# Mutating a minibinder against a dienelactone hydrolase domain

The target was a bacterial dienelactone hydrolase domain-containing protein.

Target sequence: MNTMAQQTHQTFKTCNELSYLLSLPDGYSADGQASPLLLFLHGSGERGSELEKVKAWGPPKLIAEGTKLPFIVVSPQCPTGQRWDIYVLKQLLDDLVKTYNVDKTRIYLTGLSMGGYGTWALATAFPEYFAAIVPVCGGGDPQSAYRIKDIPCQIFHGKLDKAVPEQRSAEMVEALKKLGADVKYTVLPEGDHQASWIYAYNEADLWNWFLSHKK

Starting binder, 72 residues: MSEFFEGVTNEELIEAADEFFGVTPEEAAWLRAQLRRNSEAVRAALRDIYNQPNPWAFTFRQFEAILERHAR

Here is the predicted structure of the unmutated complex.
């Protein structure tokens, strides 16, 4: 009996779950050469508890169609009624690095729409993880851009996007350019919301562009 | 001066709000009802948020409060 203690040990239990699709690259080795990692954040249409919905767009779509991507590809599903929680995503990244043979100098981040917002938010909050990012038709806080000034960025946005105004990307790009950051911005002059990510994830050079960057 | 959401339908606005806040099906239905009642108030409230330095920090509850002021 610890009757003289002025402080006691207590346990707070919480459940913190996030389902995700996992693809391992050809030649993945648990104890050999570490592999680069690509984290993909989907848009609002793929929320839920039915993980197959995540295959609608982007990297998980390409993989489902037979494309072999040269990364550990992680595609989490955002729960219904939420937006991306950067702290849960940070915990996921930390767990992935412990669980898989991840090259920590080649962790990459991309996302579309809601996931584009999530990409900016996650990278600016925890820049130390990422070697390069690709936010698609999203937006962030331009005042936080300084936190990622050393992270190469490639951004895509349709000019006619009615769901996320193109200005949301443009203001981030302008802030990064003022900081002297490595930024490539592709505006689709006749592109709508969906055209943004359809174009981005069908760009033949995108995956090699990621791989050209290392922390 | 061009405004956010010019030429955007009510259903496209619900998609924009969902992309931005992460609305539940109940909140989406409520928002659709607000748009039917007074679409300009909803648009003005969203523009107030979109014109802020950090619009991503706003919650749906804060949006509801802003909407109430516009709808009076």
């Amino acid at each position: 009996m610890n009757t003289m203690a002025q402080q006691t040990h207590q346990t707070f239990k919480t459940c913190n779950e996030l389902s995700y699709l996992l693809s391992l690259p050809d030649g993945y080795s648990a104890d050999g050469q570490a592999s680069p990692l690509l984290l993909f954040l989907h848009g609002s249409g793929e929320r839920g508890s039915e993980l197959e919905k995540v295959k609608a767009w982007g990297p998980p779509k390409l993989i489902a169609e037979g494309t072999k991507l040269p990364f550990i590809v992680v595609s989490p599903q955002c729960p219904t009624g939420q937006r991306w929680d950067i702290y849960v995503l940070k915990q996921l990244l930390d767990d992935l690095v412990k669980t898989y043979n991840v090259d920590k100098t080649r962790i990459y981040l991309t996302g579309l729409s809601m996931g584009g917002y999530g990409t900016w938010a996650l990278a600016t909050a925890f820049p130390e993880y990422f070697a390069a990012i690709v936010p698609v038709c999203g937006g962030g806080d331009p005042q936080s851009a300084y936190r990622i000034k050393d992270i190469p960025c490639q951004i895509f946005h349709g000019k006619l996007d009615k769901a996320v105004p193109e200005q949301r990307s443009a203001e981030m790009v302008e802030a990064l350019k003022k900081l002297g950051a490595d930024v490539k911005y592709t505006v689709l002059p006749e592109g709508d919301h969906q055209a943004s990510w359809i174009y981005a994830y069908n760009e033949a050079d995108l995956w090699n562009w990621f791989l050209s960057h290392k922390k | 001066m061009s405004e956010f959401f010019e030429g955007v339908t009510n259903e496209e606005l619900i998609e924009a709000a969902d992309e931005f806040f992460g609305v539940t099906p109940e909140e989406a239905a409520w928002l659709r009802a607000q748009l039917r009642r007074n679409s300009e108030a909803v648009r003005a409230a969203l523009r107030d948020i979109y014109n802020q330095p950090n619009p991503w920090a706003f919650t749906f509850r804060q949006f509801e409060a802003i909407l109430e002021r516009h709808a009076r």

All structures and binding changes here were computed by a prediction model, and none was measured.

## Around the target's Tyr117 and Arg168

The first trial combined V8L and W56R. The binder's Val8 rested against the target's Lys162, while Trp56 lay on Tyr117 and Ala121 and made a backbone hydrogen bond to Arg83. In terms of predicted binding, the pair was neither a gain nor a loss, and the starting sequence stayed the best design so far. Leu8 still touched Lys162. Arg56 kept the Tyr117 contact but lost the others and brought its positive charge close to Arg83. That looks like a poor trade, though Leu8 may have masked a cost.

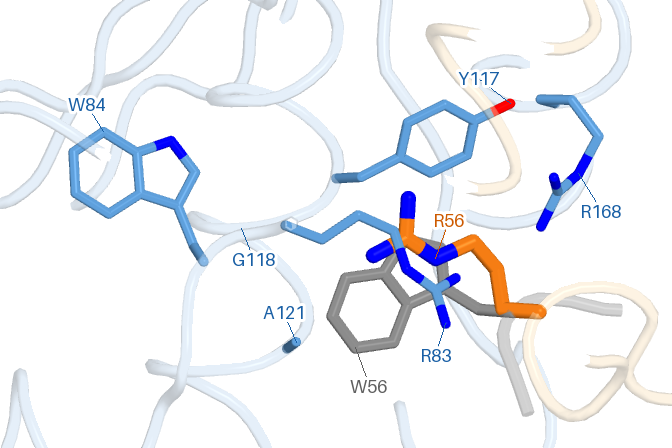
W56R near the target's Arg83, Tyr117 and Ala121, with the old side chain in gray, the new one in orange and target residues in blue. Each close-up shows one of several predicted models, with close polar atoms joined by dashes; a bond that most other predictions lack is treated as absent in the text.

Next, F20R replaced a phenylalanine in the binder's second helix that packed against the target's Tyr117 and hydrogen-bonded through the backbone to Arg83. In the computed comparison, the advantage went to the best design so far. The model could not place the variant with confidence, leaving no contacts to interpret. Probably the site prefers a nonpolar side chain to a positive one so near Arg83.

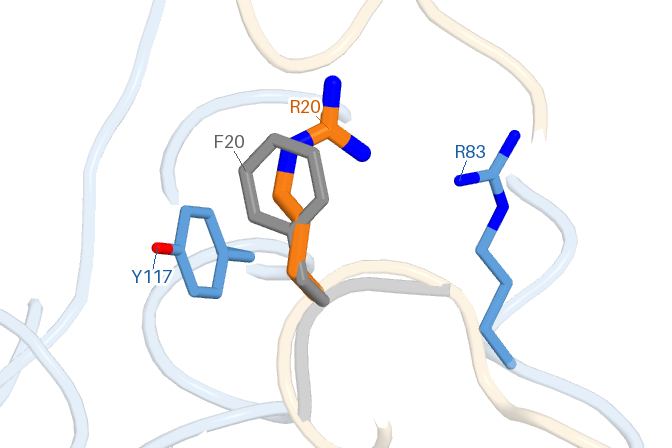
F20R beside the target's Arg83 and Tyr117.

Tyr50, in the binder's fourth helix, lay against the target's Pro165 and shared a backbone hydrogen bond with Arg168. Here the trial was Y50K, which tended to worsen predicted binding. Again no reliable pose emerged. Repulsion between the lysine and Arg168 is a plausible cause.

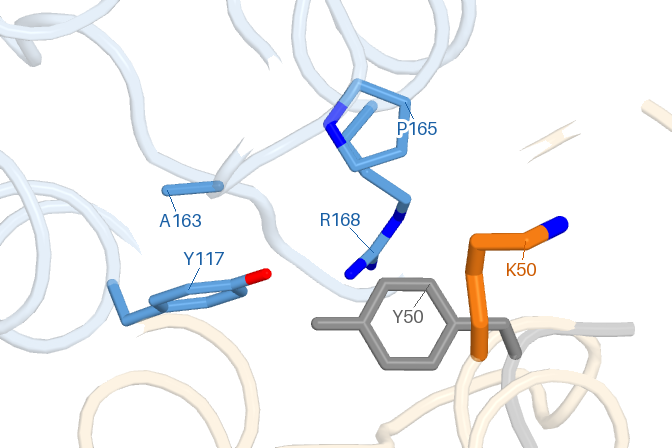
Y50K among the target's Tyr117, Ala163, Pro165 and Arg168.

D18L and F20W were then evaluated together. The binder's Asp18 held the target's Arg47 by a salt bridge and a backbone hydrogen bond, and Phe20 sat against Tyr117. The predicted effect on binding was unfavorable, and the binding mode became uncertain. Leucine cannot form the salt bridge and tryptophan may be too bulky, but the trial did not separate these possibilities.

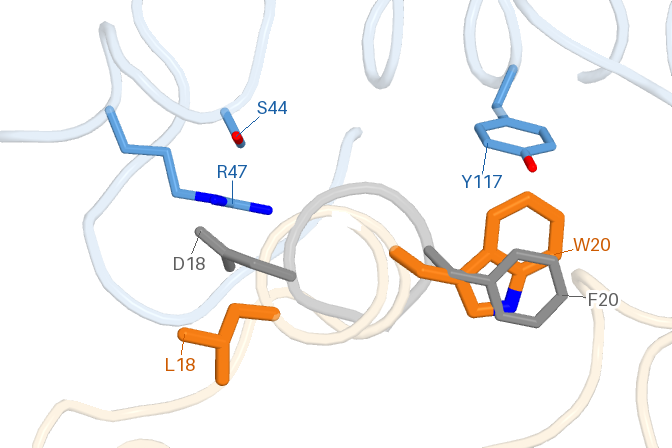
F20W and D18L, laid onto the earlier design's pose, with the target's Ser44, Arg47 and Tyr117.

## The target's Lys162, Ala163 and Arg47

F5Q and V8G changed the binder's first helix and the following loop, where Phe5 only grazed the target's Lys162 and Val8 packed against it. The thing to know about this pair is that it weakened the modelled interaction. With no dependable pose, I can only suggest that removing nonpolar bulk uncovered the lysine's hydrocarbon stem or loosened the binder's own fold.

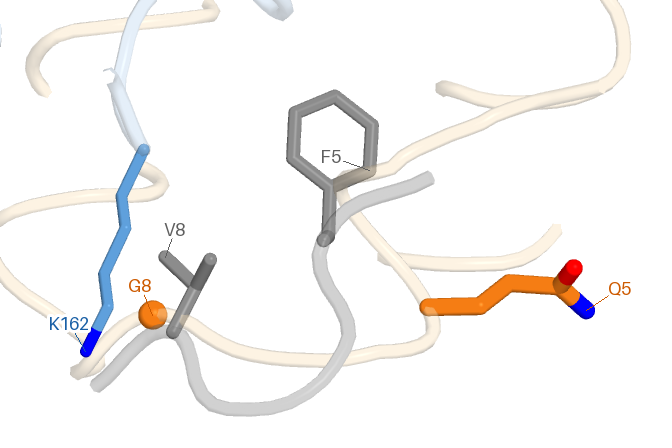
F5Q and V8G near the target's Lys162.

E15F put an aromatic ring in the binder's second helix, where Glu15 had touched the target's Ala163. For predicted binding, it was no real step forward or back. Phe15 kept Ala163 and also reached His193, while the binder's Asp18 lost its backbone hydrogen bond to Arg47. The extra packing apparently added little, and the mutation was not kept.

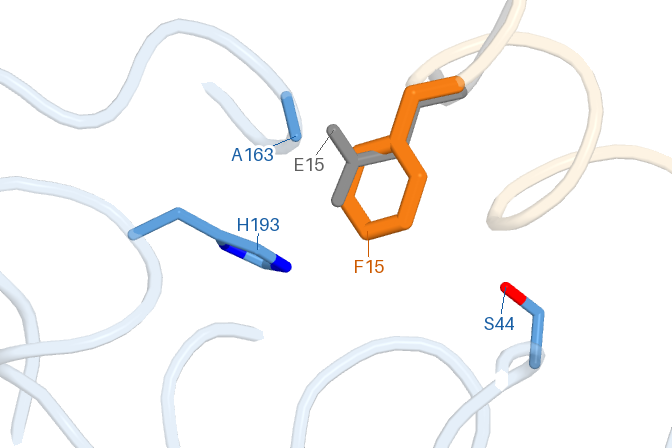
E15F with the target's Ser44, Ala163 and His193.

D18H and G22N altered the binder's partner for the target's Arg47, along with a loop glycine that brushed Arg47, Gly81, Gln82 and Arg83. Set against this variant, the best design so far had the predicted advantage. The variant's position on the target was unresolved. Both trials that removed Asp18 had now fared worse, which suggests its charge mattered, though each carried a second mutation.

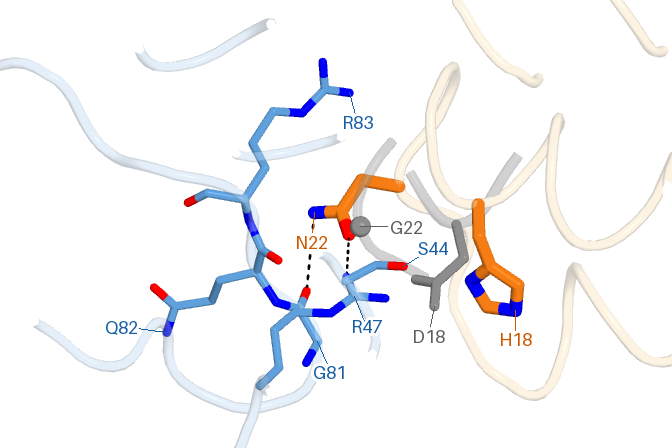
G22N and D18H near the target's Ser44, Arg47, Gly81, Gln82 and Arg83.

## The edge by the target's Arg83

Consider A57G with F58Y, in a binder loop where Ala57 just reached the target's Arg83 and Phe58 made a backbone hydrogen bond to it. The pair tended to leave computed binding alone and was not carried forward. Gly57 had no consistent target contact, and Tyr58 only skimmed Arg83. These positions seemed peripheral, since losing that hydrogen bond had no evident cost.

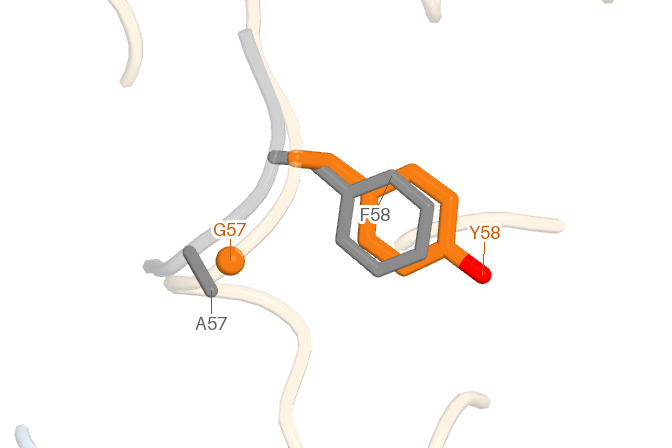
F58Y and A57G, with no target residue close enough to be drawn.

## Along the target's stretch from Lys162 to Arg168

A16S added a hydroxyl to a small side chain in the binder's second helix that packed against the target's Ala163. It was evaluated alone, and the prediction was favorable, making this the best design so far. Ser16 kept the packing and gained a hydrogen bond to the Ala163 backbone. The binder's Glu12 lost its salt bridge to Lys162, and Asp18 its backbone bond to Arg47. The new bond likely outweighed these losses, because serine can satisfy a main-chain polar group while taking up little more room than alanine.

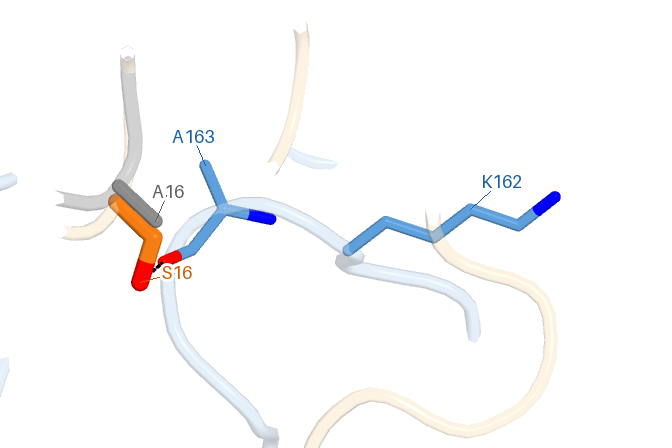
A16S beside the target's Lys162 and Ala163.

On that background came F4T and F20I. The binder's Phe4 covered the target's Pro165, Gln167 and Arg168, and Phe20 still met Tyr117 and Arg83. Together the mutations were predicted to weaken the interaction, and the model settled on no trustworthy arrangement. Threonine offers far less surface than phenylalanine, and both new residues are beta-branched, which helices tend to dislike. Either could have been responsible.

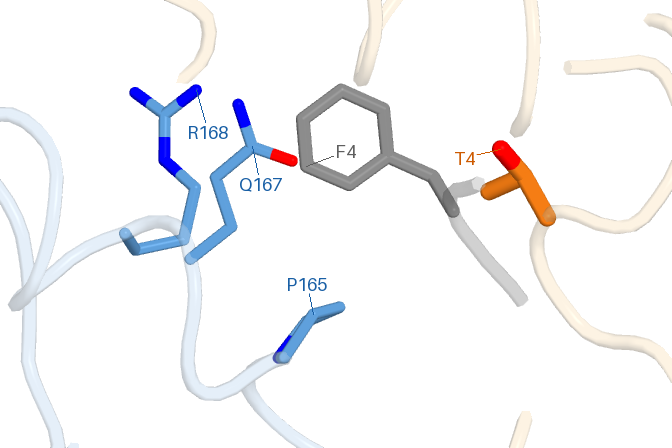
F4T with the target's Pro165, Gln167 and Arg168.

Y50R returned to the binder's Tyr50, which now packed on both Pro165 and Arg168 of the target and kept its backbone bond to the latter. In terms of predicted binding, this was a large step backward, with no credible pose. Taken with Y50K, it suggested that positive charge is unwelcome beside Arg168.

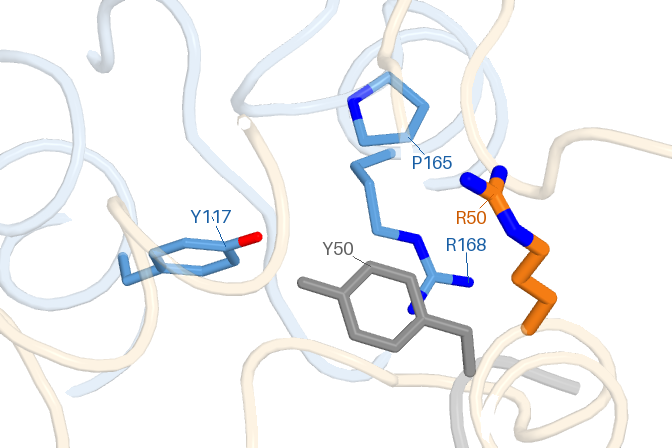
Y50R, laid onto the earlier design's pose, with the target's Tyr117, Pro165 and Arg168.

## The target's Asp141

N54R replaced a binder loop asparagine that rested against the target's Asp141. Between variant and best design so far, the prediction favored the latter. Arginine might seem a natural partner for aspartate, but the complex was too uncertain to show whether they paired or what went wrong.

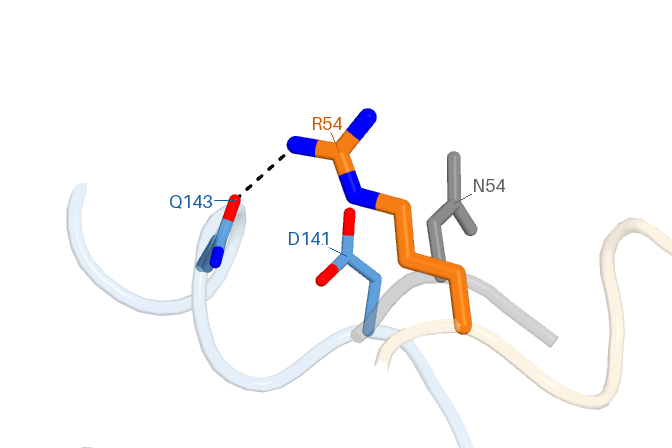
N54R near the target's Asp141 and Gln143.

## Across the target from Arg47 to Arg168

V8L reappeared, this time with V23L. The binder's Val8 packed on the target's Lys162, while Val23, in a loop, made only glancing contact with Arg47 and Gly81. This combination tended to improve predicted binding, and both leucines joined Ser16 in the best design so far.

Leu8 stayed on Lys162, and Leu23 gained a backbone hydrogen bond to Arg47. At the binder's N-terminus, Met1 settled onto Pro165 and Gln167, Phe4 traded Gln167 for Lys162, and Gly7 lost a backbone bond to Lys162. Similar shifts had accompanied V8L in the first trial without a net gain. That makes Leu23 a tempting explanation, but neither mutation was tested alone.

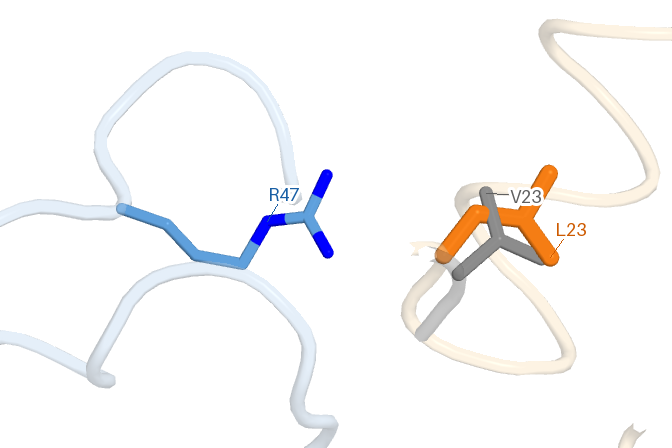
V23L beside the target's Arg47.

F20L and Y50N were then assessed together, replacing the binder's aromatic rings against the target's Tyr117 and Pro165, respectively. The predicted effect was strongly favorable, and both were carried forward.

Leu20 preserved the Tyr117 packing and the backbone bond to Arg83. Asn50 gave up Pro165 but kept the backbone bond to Arg168. Elsewhere the binder's Pro55 came onto Arg168 and Phe4 reached Asp161, while Gly22 lost a main-chain hydrogen bond with Gln82. Smaller, uncharged side chains may have let the binder seat better. Leucine also suits a helix better than the isoleucine tried earlier. Still, the contacts hardly account for so large a gain, and neither mutation can take the credit alone.

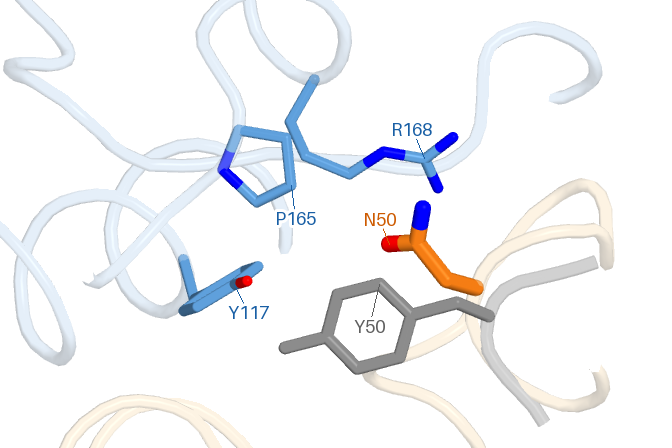
Y50N with the target's Tyr117, Pro165 and Arg168.

## The target's Pro165 and Asp141

M1L was paired with N54R. The binder's Met1 lay on the target's Pro165 and Gln167, and Asn54 on Asp141. What matters about this pair is that it greatly weakened the predicted interaction. Leu1 kept the methionine's contacts, Arg54 formed a salt bridge with Asp141, and the binder's Trp56 gained packing on Gly140 and Asp141. However, Glu19 lost its hydrogen bond to the target's Ser44 backbone, Leu23 lost its bond to Arg47, and Pro55 left Arg168.

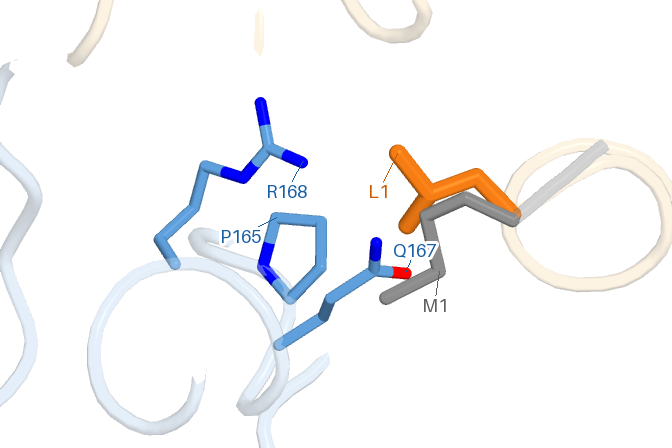
M1L near the target's Pro165, Gln167 and Arg168.

N54R was also tried alone on the same best design so far, again replacing the asparagine against the target's Asp141. For computed binding it was a major step backward, so M1L was not needed to explain the previous drop. The salt bridge and new Trp56 contacts returned, as did the losses at Glu19 and Pro55, and the binder's Leu20 came off Tyr117. My reading is that accommodating the long arginine shifted the binder, buying a local charge pair at the expense of contacts across the interface.

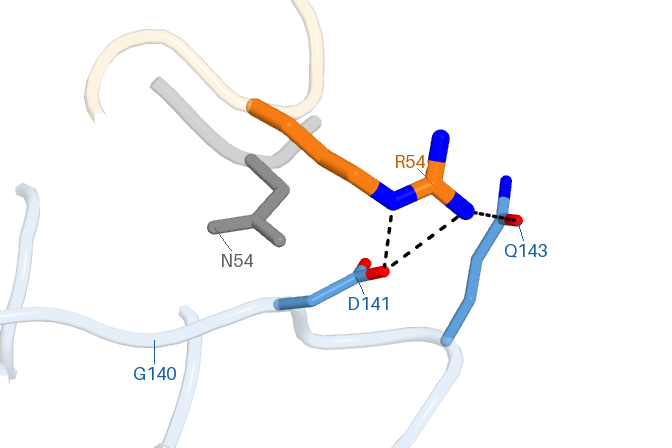
N54R with the target's Gly140, Asp141 and Gln143.

## What the target wants from a binder

The best design overall carried V8L, A16S, F20L, V23L and Y50N. Its predicted binding was far better than the start's, and its interface was modelled confidently.

Final sequence: MSEFFEGLTNEELIESADELFGLTPEEAAWLRAQLRRNSEAVRAALRDINNQPNPWAFTFRQFEAILERHAR

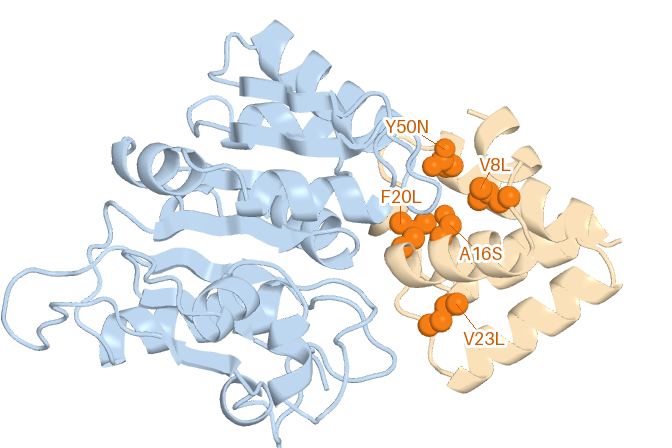
The final complex, with the target in pale blue, the binder in pale orange and the side chains that differ from the start as orange spheres.

The predictions favor an interface built on the binder's second helix. That means a small hydrogen-bonding side chain at position 16 for the target's Ala163 backbone, an acid at 18 for Arg47, and a medium-sized nonpolar residue such as leucine at 20 for Tyr117. Glu19 was never mutated, but its hydrogen bonds to Ser44, Ser113 and the Met114 backbone argue for keeping it.

Around this helix, they favor nonpolar side chains at binder positions 4 and 8 along the target's Asp161 to Pro165, and leucine at 23 by Arg47. Compact, neutral asparagines suited 50 and 54, facing Arg168 and Asp141. Several of these preferences rest on paired mutations, and positions 15 and 56 to 58 appeared more tolerant.

Above all, the predictions argue against positive charge at binder positions 20, 50 and 54, even where an acidic partner is within reach.